Student: The target is an HTH araC/xylS-type domain-containing protein from Marinomonas ushuaiensis: MSLMSNWLDATENKEVDNIKPESRRVYQFRDLMASDEVLTMSLSGISNQLGMSSATLQRNAHEHLNMSVTQFLRIRRLELAKKALYQDGVSIIDAALLAGYNHSSNFTTAFKRQFGVSPTEAYRLSM

The starting antibody Fv, its heavy (HC) and light (LC) chains each numbered sequentially, is: VH: EVKLVESGGGLVKPGGSLKLSCAASGFTFSDYHMSWVRQSPEKRLEWVAEVDPGGSGTYYPDTVTGRFTISRDNAKNILYLEMSSLRSEDTAMYYCTRGMNRNTPLFGFKYWGQGTLVTVSA VL: DILLTQSPASLSASVGETVTITCRASENIYVELAWYQQKQGKSPQLLVYNAAYLAEGVPSRFSGSGSDTQFSLKINTLQPEDFGTYYCQHNLELPYTFGGGTKLEIK

This is the structural model for those sequences.
Amino acid sequence: MSLMSNWLDATENKEVDNIKPESRRVYQFRDLMASDEVLTMSLSGISNQLGMSSATLQRNAHEHLNMSVTQFLRIRRLELAKKALYQDGVSIIDAALLAGYNHSSNFTTAFKRQFGVSPTEAYRLSM
Amino acid sequence: EVKLVESGGGLVKPGGSLKLSCAASGFTFSDYHMSWVRQSPEKRLEWVAEVDPGGSGTYYPDTVTGRFTISRDNAKNILYLEMSSLRSEDTAMYYCTRGMNRNTPLFGFKYWGQGTLVTVSA
Amino acid sequence: DILLTQSPASLSASVGETVTITCRASENIYVELAWYQQKQGKSPQLLVYNAAYLAEGVPSRFSGSGSDTQFSLKINTLQPEDFGTYYCQHNLELPYTFGGGTKLEIK
Repeated sequence: MSLMSNWLDATENKEVDNIKPESRRVYQFRDLMASDEVLTMSLSGISNQLGMSSATLQRNAHEHLNMSVTQFLRIRRLELAKKALYQDGVSIIDAALLAGYNHSSNFTTAFKRQFGVSPTEAYRLSM
Repeated sequence: EVKLVESGGGLVKPGGSLKLSCAASGFTFSDYHMSWVRQSPEKRLEWVAEVDPGGSGTYYPDTVTGRFTISRDNAKNILYLEMSSLRSEDTAMYYCTRGMNRNTPLFGFKYWGQGTLVTVSA
Repeated sequence: DILLTQSPASLSASVGETVTITCRASENIYVELAWYQQKQGKSPQLLVYNAAYLAEGVPSRFSGSGSDTQFSLKINTLQPEDFGTYYCQHNLELPYTFGGGTKLEIK
């Protein structure tokens, strides 16, 4: 199960148990943020696709993800990079680019803080 | 109630060493990233160390890398900062800090101790 | 390293006035910015996170705004307890860095 699926489930609040219908716009937000499509989008692209101002987008992220859009996408992109290292054998430089990092040292630090192992160790474990 | 209490500060000569402690209570210590932040006499704030919940991942800015070592004892709920090769510019109030949630401090530092003063002077 | 530049470095104001302080980032930090208040002799206290959200217990006369490289903290109707020093801090990536502070003094 992906981290993003567990995250959305883990941020479920008690009001969902009261069988309260979500608005169409909240559903569209959750659906896009959980998709693979979002991983290659800019913040402005996400705002435009959802018909939300930047402020409304960040408010939805705060309310429904408990973090900023930027924080959420960073975590999702790091998960993508980890999958690429473990399953597809991509280079650390290419994994850094998938995660949106221009410098591999910044990627290495973020990856280790997120997963507890360096990208090099993750690559070796895939072998 | 989250509580962080630093100790171990004092006066030390340049080149000397000192070990700071931070006693943590009111939360499950082993679940959180912990940090040290220092404040110079000029009131400038600088983050100087972070340690992962398990204690294996440690992180430092270039200003202290190789001289400072953060560690933790999850059985005793104590955070440590070992400082060596101390310089006059290391003179500061040292604060033990924790973020708002169990992730890295995505929202900044919510909890701060009272600080412990380190003075490095000939 | 991401540099945060606060202005002004100091500011004098009277109780009841509205003040705004700013923080400029050397790189795009999106909304990954926090504001702290430090009263004389005390530890910093978190006021604002993610540029615009008030930490628990912070009065509504405080508001944060901005994104990317330009950020502001506004204090409406200053109270005696609001005097002190205010710091911005980014949490986009390591190393975390702080602004140089803005000292808010009673006029």

All structures and outcomes here are computed predictions, with nothing measured in an assay.

LC Glu32 hydrogen-bonds to the target's Ser68 and Gln71 and rests against the latter. Should changing LC glutamate 32 to proline be avoided?

Tutor: Yes, predicted binding drops sharply, and no reliable pose emerges. Proline cannot make those side-chain hydrogen bonds and may also distort the loop. The starting design remains our template.

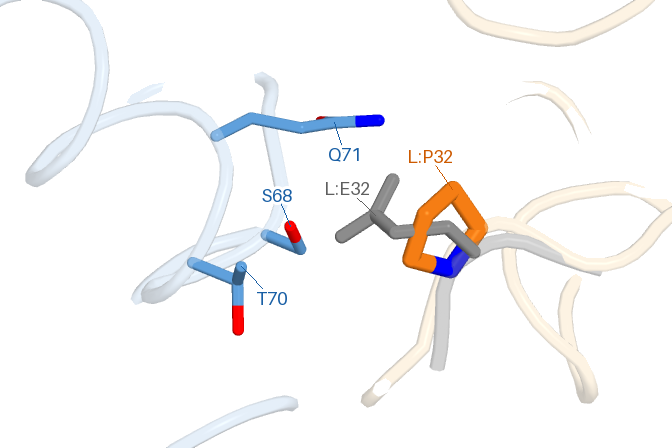
LC glutamate 32 to proline, with the old side chain gray, the new one orange, and target Ser68, Thr70 and Gln71 blue. Only one of the repeated predictions is pictured each time, with dashes for its possible hydrogen bonds; the discussion ignores those that don't recur across predictions.

Student: HC Tyr59 lies against target Thr109 and Arg113, and LC Val31 against target Gln58. Does the antibody bind better with HC tyrosine 59 to threonine plus LC valine 31 to glutamine?

Tutor: No, it is predicted to bind far worse, with no convincing placement. Threonine may be too short to replace the ring, but the two edits' effects cannot be separated.

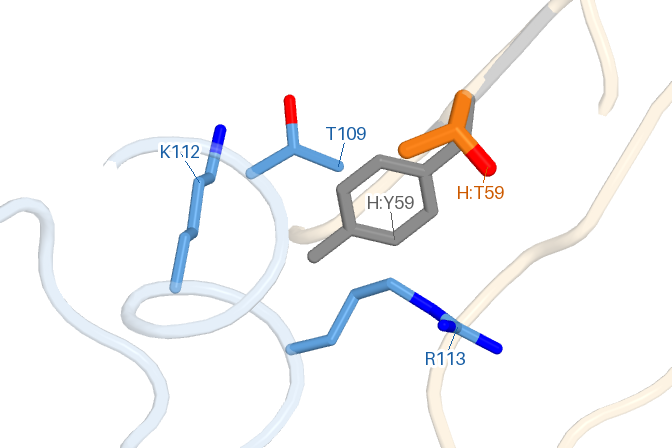
HC tyrosine 59 to threonine, beside target Thr109, Lys112 and Arg113.

Student: How would replacing that same ring alone, HC tyrosine 59 to leucine, change engagement with the target?

Tutor: It greatly weakens modelled engagement, leaving the new contacts uncertain. Leucine is hydrophobic but branched, so this patch probably needs the reach or flat face of a ring.

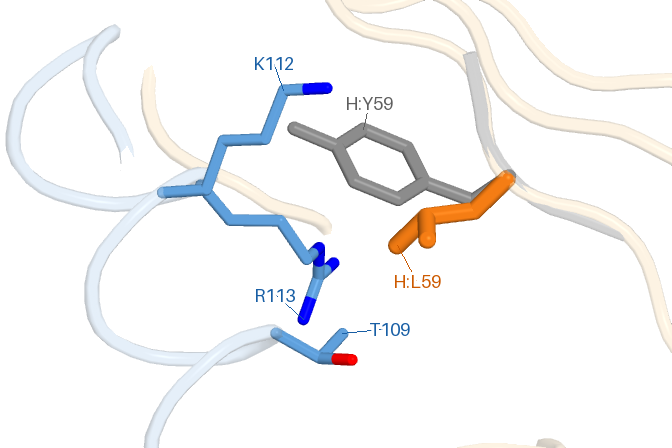
HC tyrosine 59 to leucine, with target Thr109, Lys112 and Arg113.

Student: LC Tyr30 touches target Leu43 and Thr70, while LC Leu94 meets target Thr109 and Arg113. Should pairing LC tyrosine 30 to aspartate with LC leucine 94 to valine be avoided?

Tutor: Yes, expected binding falls steeply, and the mutant has no dependable pose. A charge beside the target's Leu43 could be costly, as could valine's shorter reach.

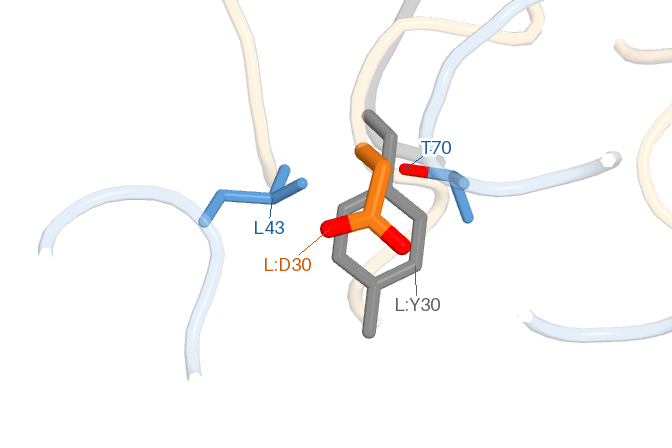
LC tyrosine 30 to aspartate, near target Leu43 and Thr70.

Student: In the framework, LC Tyr49 leans on target His62, while in a loop LC Asn91 only grazes target Gln71. Is binding better with LC tyrosine 49 to methionine and LC asparagine 91 to proline?

Tutor: No, it is computed to be much worse, without a clear bound arrangement. Methionine may miss the ring's fit against histidine, or proline may bend the third LC loop.

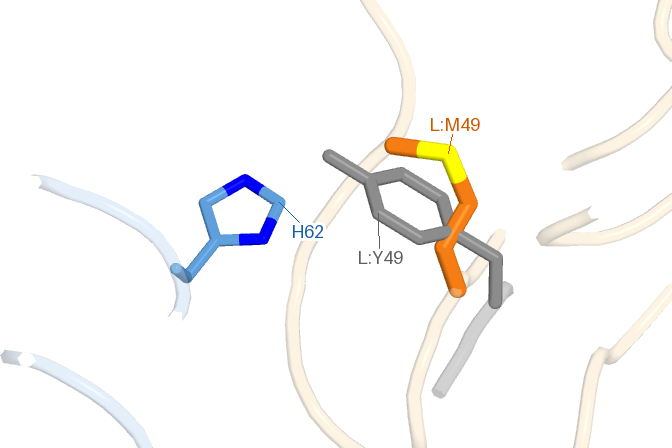
LC tyrosine 49 to methionine, beside target His62.

Student: HC Asp52 just brushes target Lys112. How would HC aspartate 52 to tyrosine change engagement?

Tutor: It weakens predicted engagement severely, and no trustworthy pose remains. So faint a contact hardly explains that. Perhaps the ring lacks room, or the negative charge suited this basic patch.

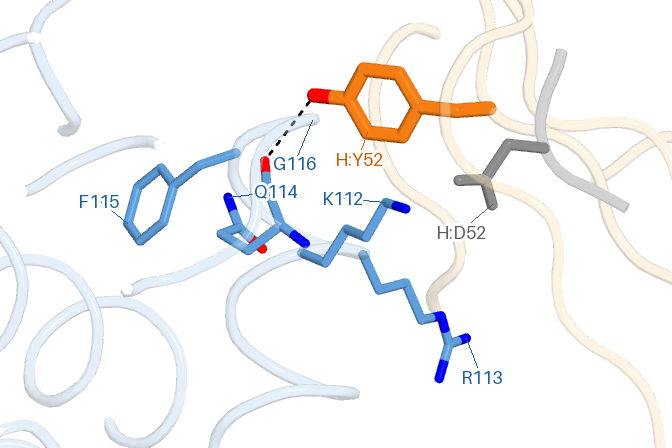
HC aspartate 52 to tyrosine, with the target stretch from Lys112 to Gly116.

Student: Back at the contact with target Thr109 and Arg113, should LC leucine 94 to phenylalanine be avoided?

Tutor: Yes, modelled binding drops a long way, and the antibody cannot be placed with confidence. Both side chains are hydrophobic, so the larger, rigid ring is probably the wrong shape.

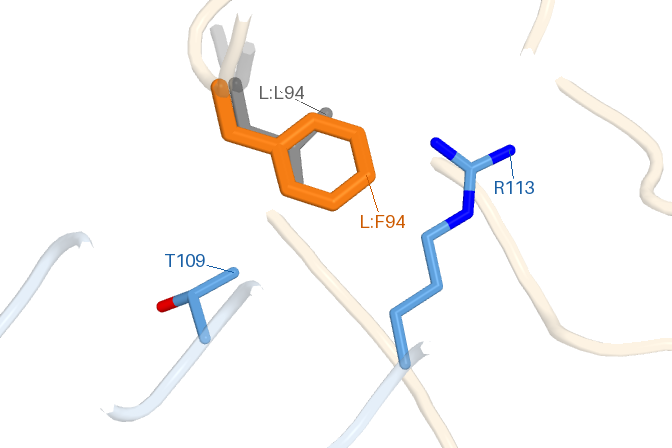
LC leucine 94 to phenylalanine, near target Thr109 and Arg113.

Student: LC Tyr53 sits against target His62. Does the antibody bind better with LC tyrosine 53 to phenylalanine?

Tutor: Yes, predicted binding is better, and this mutant becomes the template. LC Phe53 touches target Gln58 and Arg59 as well as His62, though HC Thr104 loses its contact with target Arg113. Without a hydroxyl to keep solvated, the ring may settle more closely along the helix.

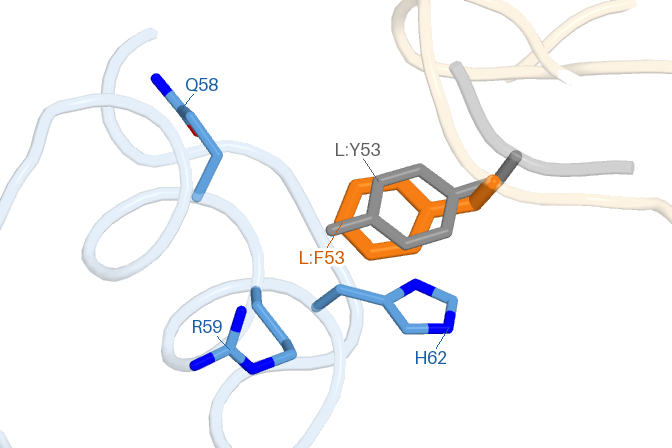
LC tyrosine 53 to phenylalanine, with target Gln58, Arg59 and His62.

Student: So HC Thr104 has no consistent partner, while HC Tyr59 still covers target Thr109 and Arg113. How would HC tyrosine 59 to arginine with HC threonine 104 to serine change engagement?

Tutor: Computed engagement becomes far weaker, with no settled pose. Arginine would bring positive charge near the target's Lys112 and Arg113, a plausible cause, although serine may contribute.

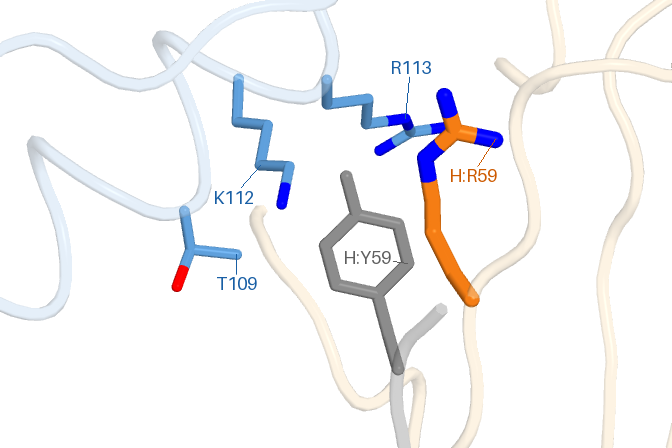
HC tyrosine 59 to arginine, beside target Thr109, Lys112 and Arg113.

Student: At that unengaged position, should HC threonine 104 to methionine be avoided?

Tutor: No, it greatly boosts predicted binding and joins the template. HC Met104 lies against target Arg113, probably because its long, flexible side chain reaches where threonine's cannot reliably. Elsewhere, HC Leu106 gains contact with target Met67, and the backbones of LC Asn91 and LC Leu92 hydrogen-bond to target Gln71, suggesting a closer overall fit.

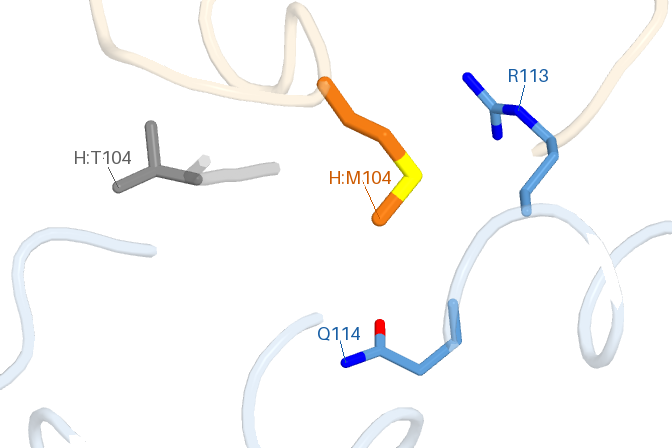
HC threonine 104 to methionine, with target Arg113 and Gln114.

Student: In this template LC Leu94 rests on target Arg113. Is binding better with LC leucine 94 to glutamine?

Tutor: No, it is expected to be far worse, and no credible pose appears. Glutamine is similar in size but polar. Alongside the phenylalanine and valine-containing mutants, this suggests the site prefers both leucine's shape and its nonpolar surface.

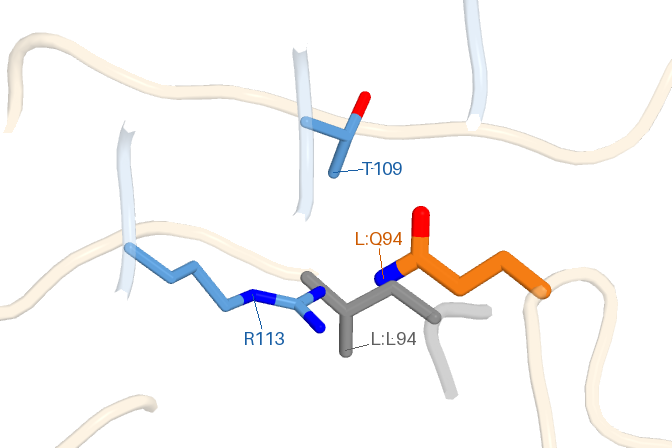
LC leucine 94 to glutamine, near target Thr109 and Arg113.

Student: LC Tyr30 contacts target Leu43 and Thr70, and LC Tyr96 hydrogen-bonds to target Arg113. How would LC tyrosine 30 to proline plus LC tyrosine 96 to tryptophan change engagement?

Tutor: The pair greatly weakens modelled engagement. LC Pro30 keeps the same neighbors, while LC Trp96 touches target Arg113 without the hydrogen bond. HC Met104 loses that arginine, and the backbone bonds from LC Asn91 and LC Leu92 to target Gln71 disappear. Tryptophan's bulk may disrupt this cluster, but proline could share the blame.

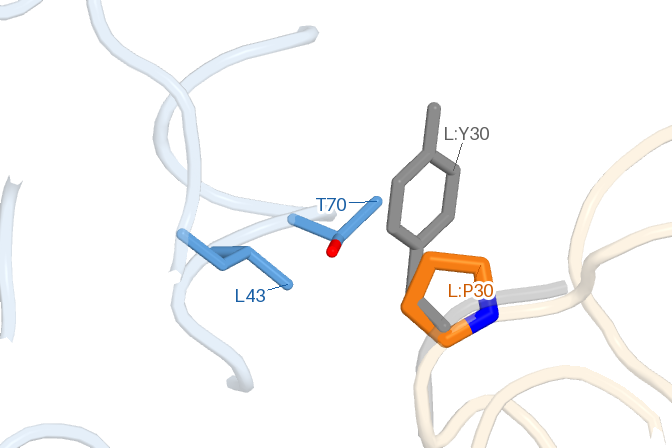
LC tyrosine 30 to proline, with target Leu43 and Thr70.

Student: HC Tyr59 now spans target Thr109, Lys112 and Arg113 and hydrogen-bonds to that arginine's backbone. LC Val31 still meets target Gln58. Should HC tyrosine 59 to phenylalanine with LC valine 31 to leucine be avoided?

Tutor: No, predicted binding improves, and both edits enter the template. HC Phe59 keeps the packing without the hydrogen bond, and LC Leu31 reaches target Leu43 as well as Gln58. Keeping the ring while extending a hydrophobic side chain may explain the gain, though neither edit is isolated.

Other contacts shift too. HC Asn101 gains a hydrogen bond to the backbone of target Asn66, and LC Asn50 takes over from LC Tyr49 in hydrogen-bonding to target His62. LC Glu32 moves its packing from target Gln71 to Thr70, and LC Tyr30 leaves target Leu43.

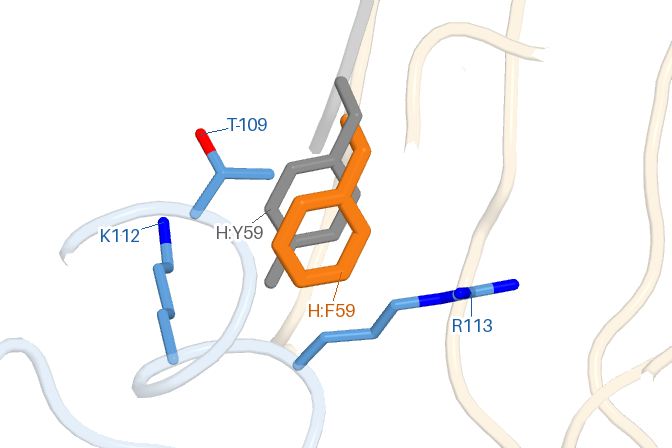
HC tyrosine 59 to phenylalanine, beside target Thr109, Lys112 and Arg113.

Student: LC Asn50 also nestles against target His62, its hydrogen-bond partner. Does the antibody bind better with LC asparagine 50 to lysine?

Tutor: No, computed binding is much worse, with no well-defined pose. Lysine is longer and charged, and probably cannot reproduce the compact amide's fit against histidine.

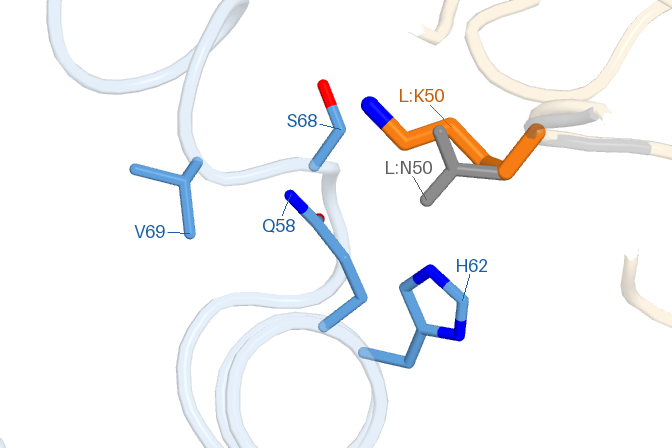
LC asparagine 50 to lysine, with target Gln58, His62, Ser68 and Val69.

Student: Which design comes out best overall?

Tutor: It carries LC tyrosine 53 to phenylalanine, HC threonine 104 to methionine, HC tyrosine 59 to phenylalanine and LC valine 31 to leucine. It is predicted to bind far better than the start, with a confidently modelled interface.

Its sequence is: VH: EVKLVESGGGLVKPGGSLKLSCAASGFTFSDYHMSWVRQSPEKRLEWVAEVDPGGSGTFYPDTVTGRFTISRDNAKNILYLEMSSLRSEDTAMYYCTRGMNRNMPLFGFKYWGQGTLVTVSA VL: DILLTQSPASLSASVGETVTITCRASENIYLELAWYQQKQGKSPQLLVYNAAFLAEGVPSRFSGSGSDTQFSLKINTLQPEDFGTYYCQHNLELPYTFGGGTKLEIK

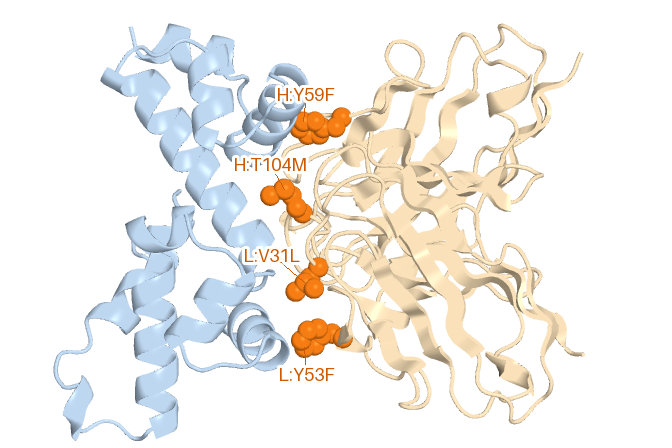
The final complex, with the target pale blue, the antibody pale orange and the side chains changed from the start as orange spheres.

Student: What does this target want from a binder?

Tutor: The predictions favor surrounding target Arg113 with both polar and nonpolar partners: a salt bridge from HC Glu50, a hydrogen bond from LC Tyr96, and packing from HC Met104, LC Leu94 and an aromatic ring at HC position 59.

Around target Gln58 and His62, they favor hydrophobic LC Leu31 and LC Phe53, the ring of LC Tyr49 and the small amide of LC Asn50. Along target Asn66 to Arg74, HC Leu106, HC Phe107 and LC Tyr30 supply packing. There, LC Glu32 hydrogen-bonds to target Ser68, the third LC loop's backbone to target Gln71, and LC Glu93 forms a salt bridge with target Arg74.

They disfavor proline at LC position 32, lysine at LC position 50, tyrosine at HC position 52, losing the ring at HC position 59, and a bulkier or polar replacement for LC Leu94.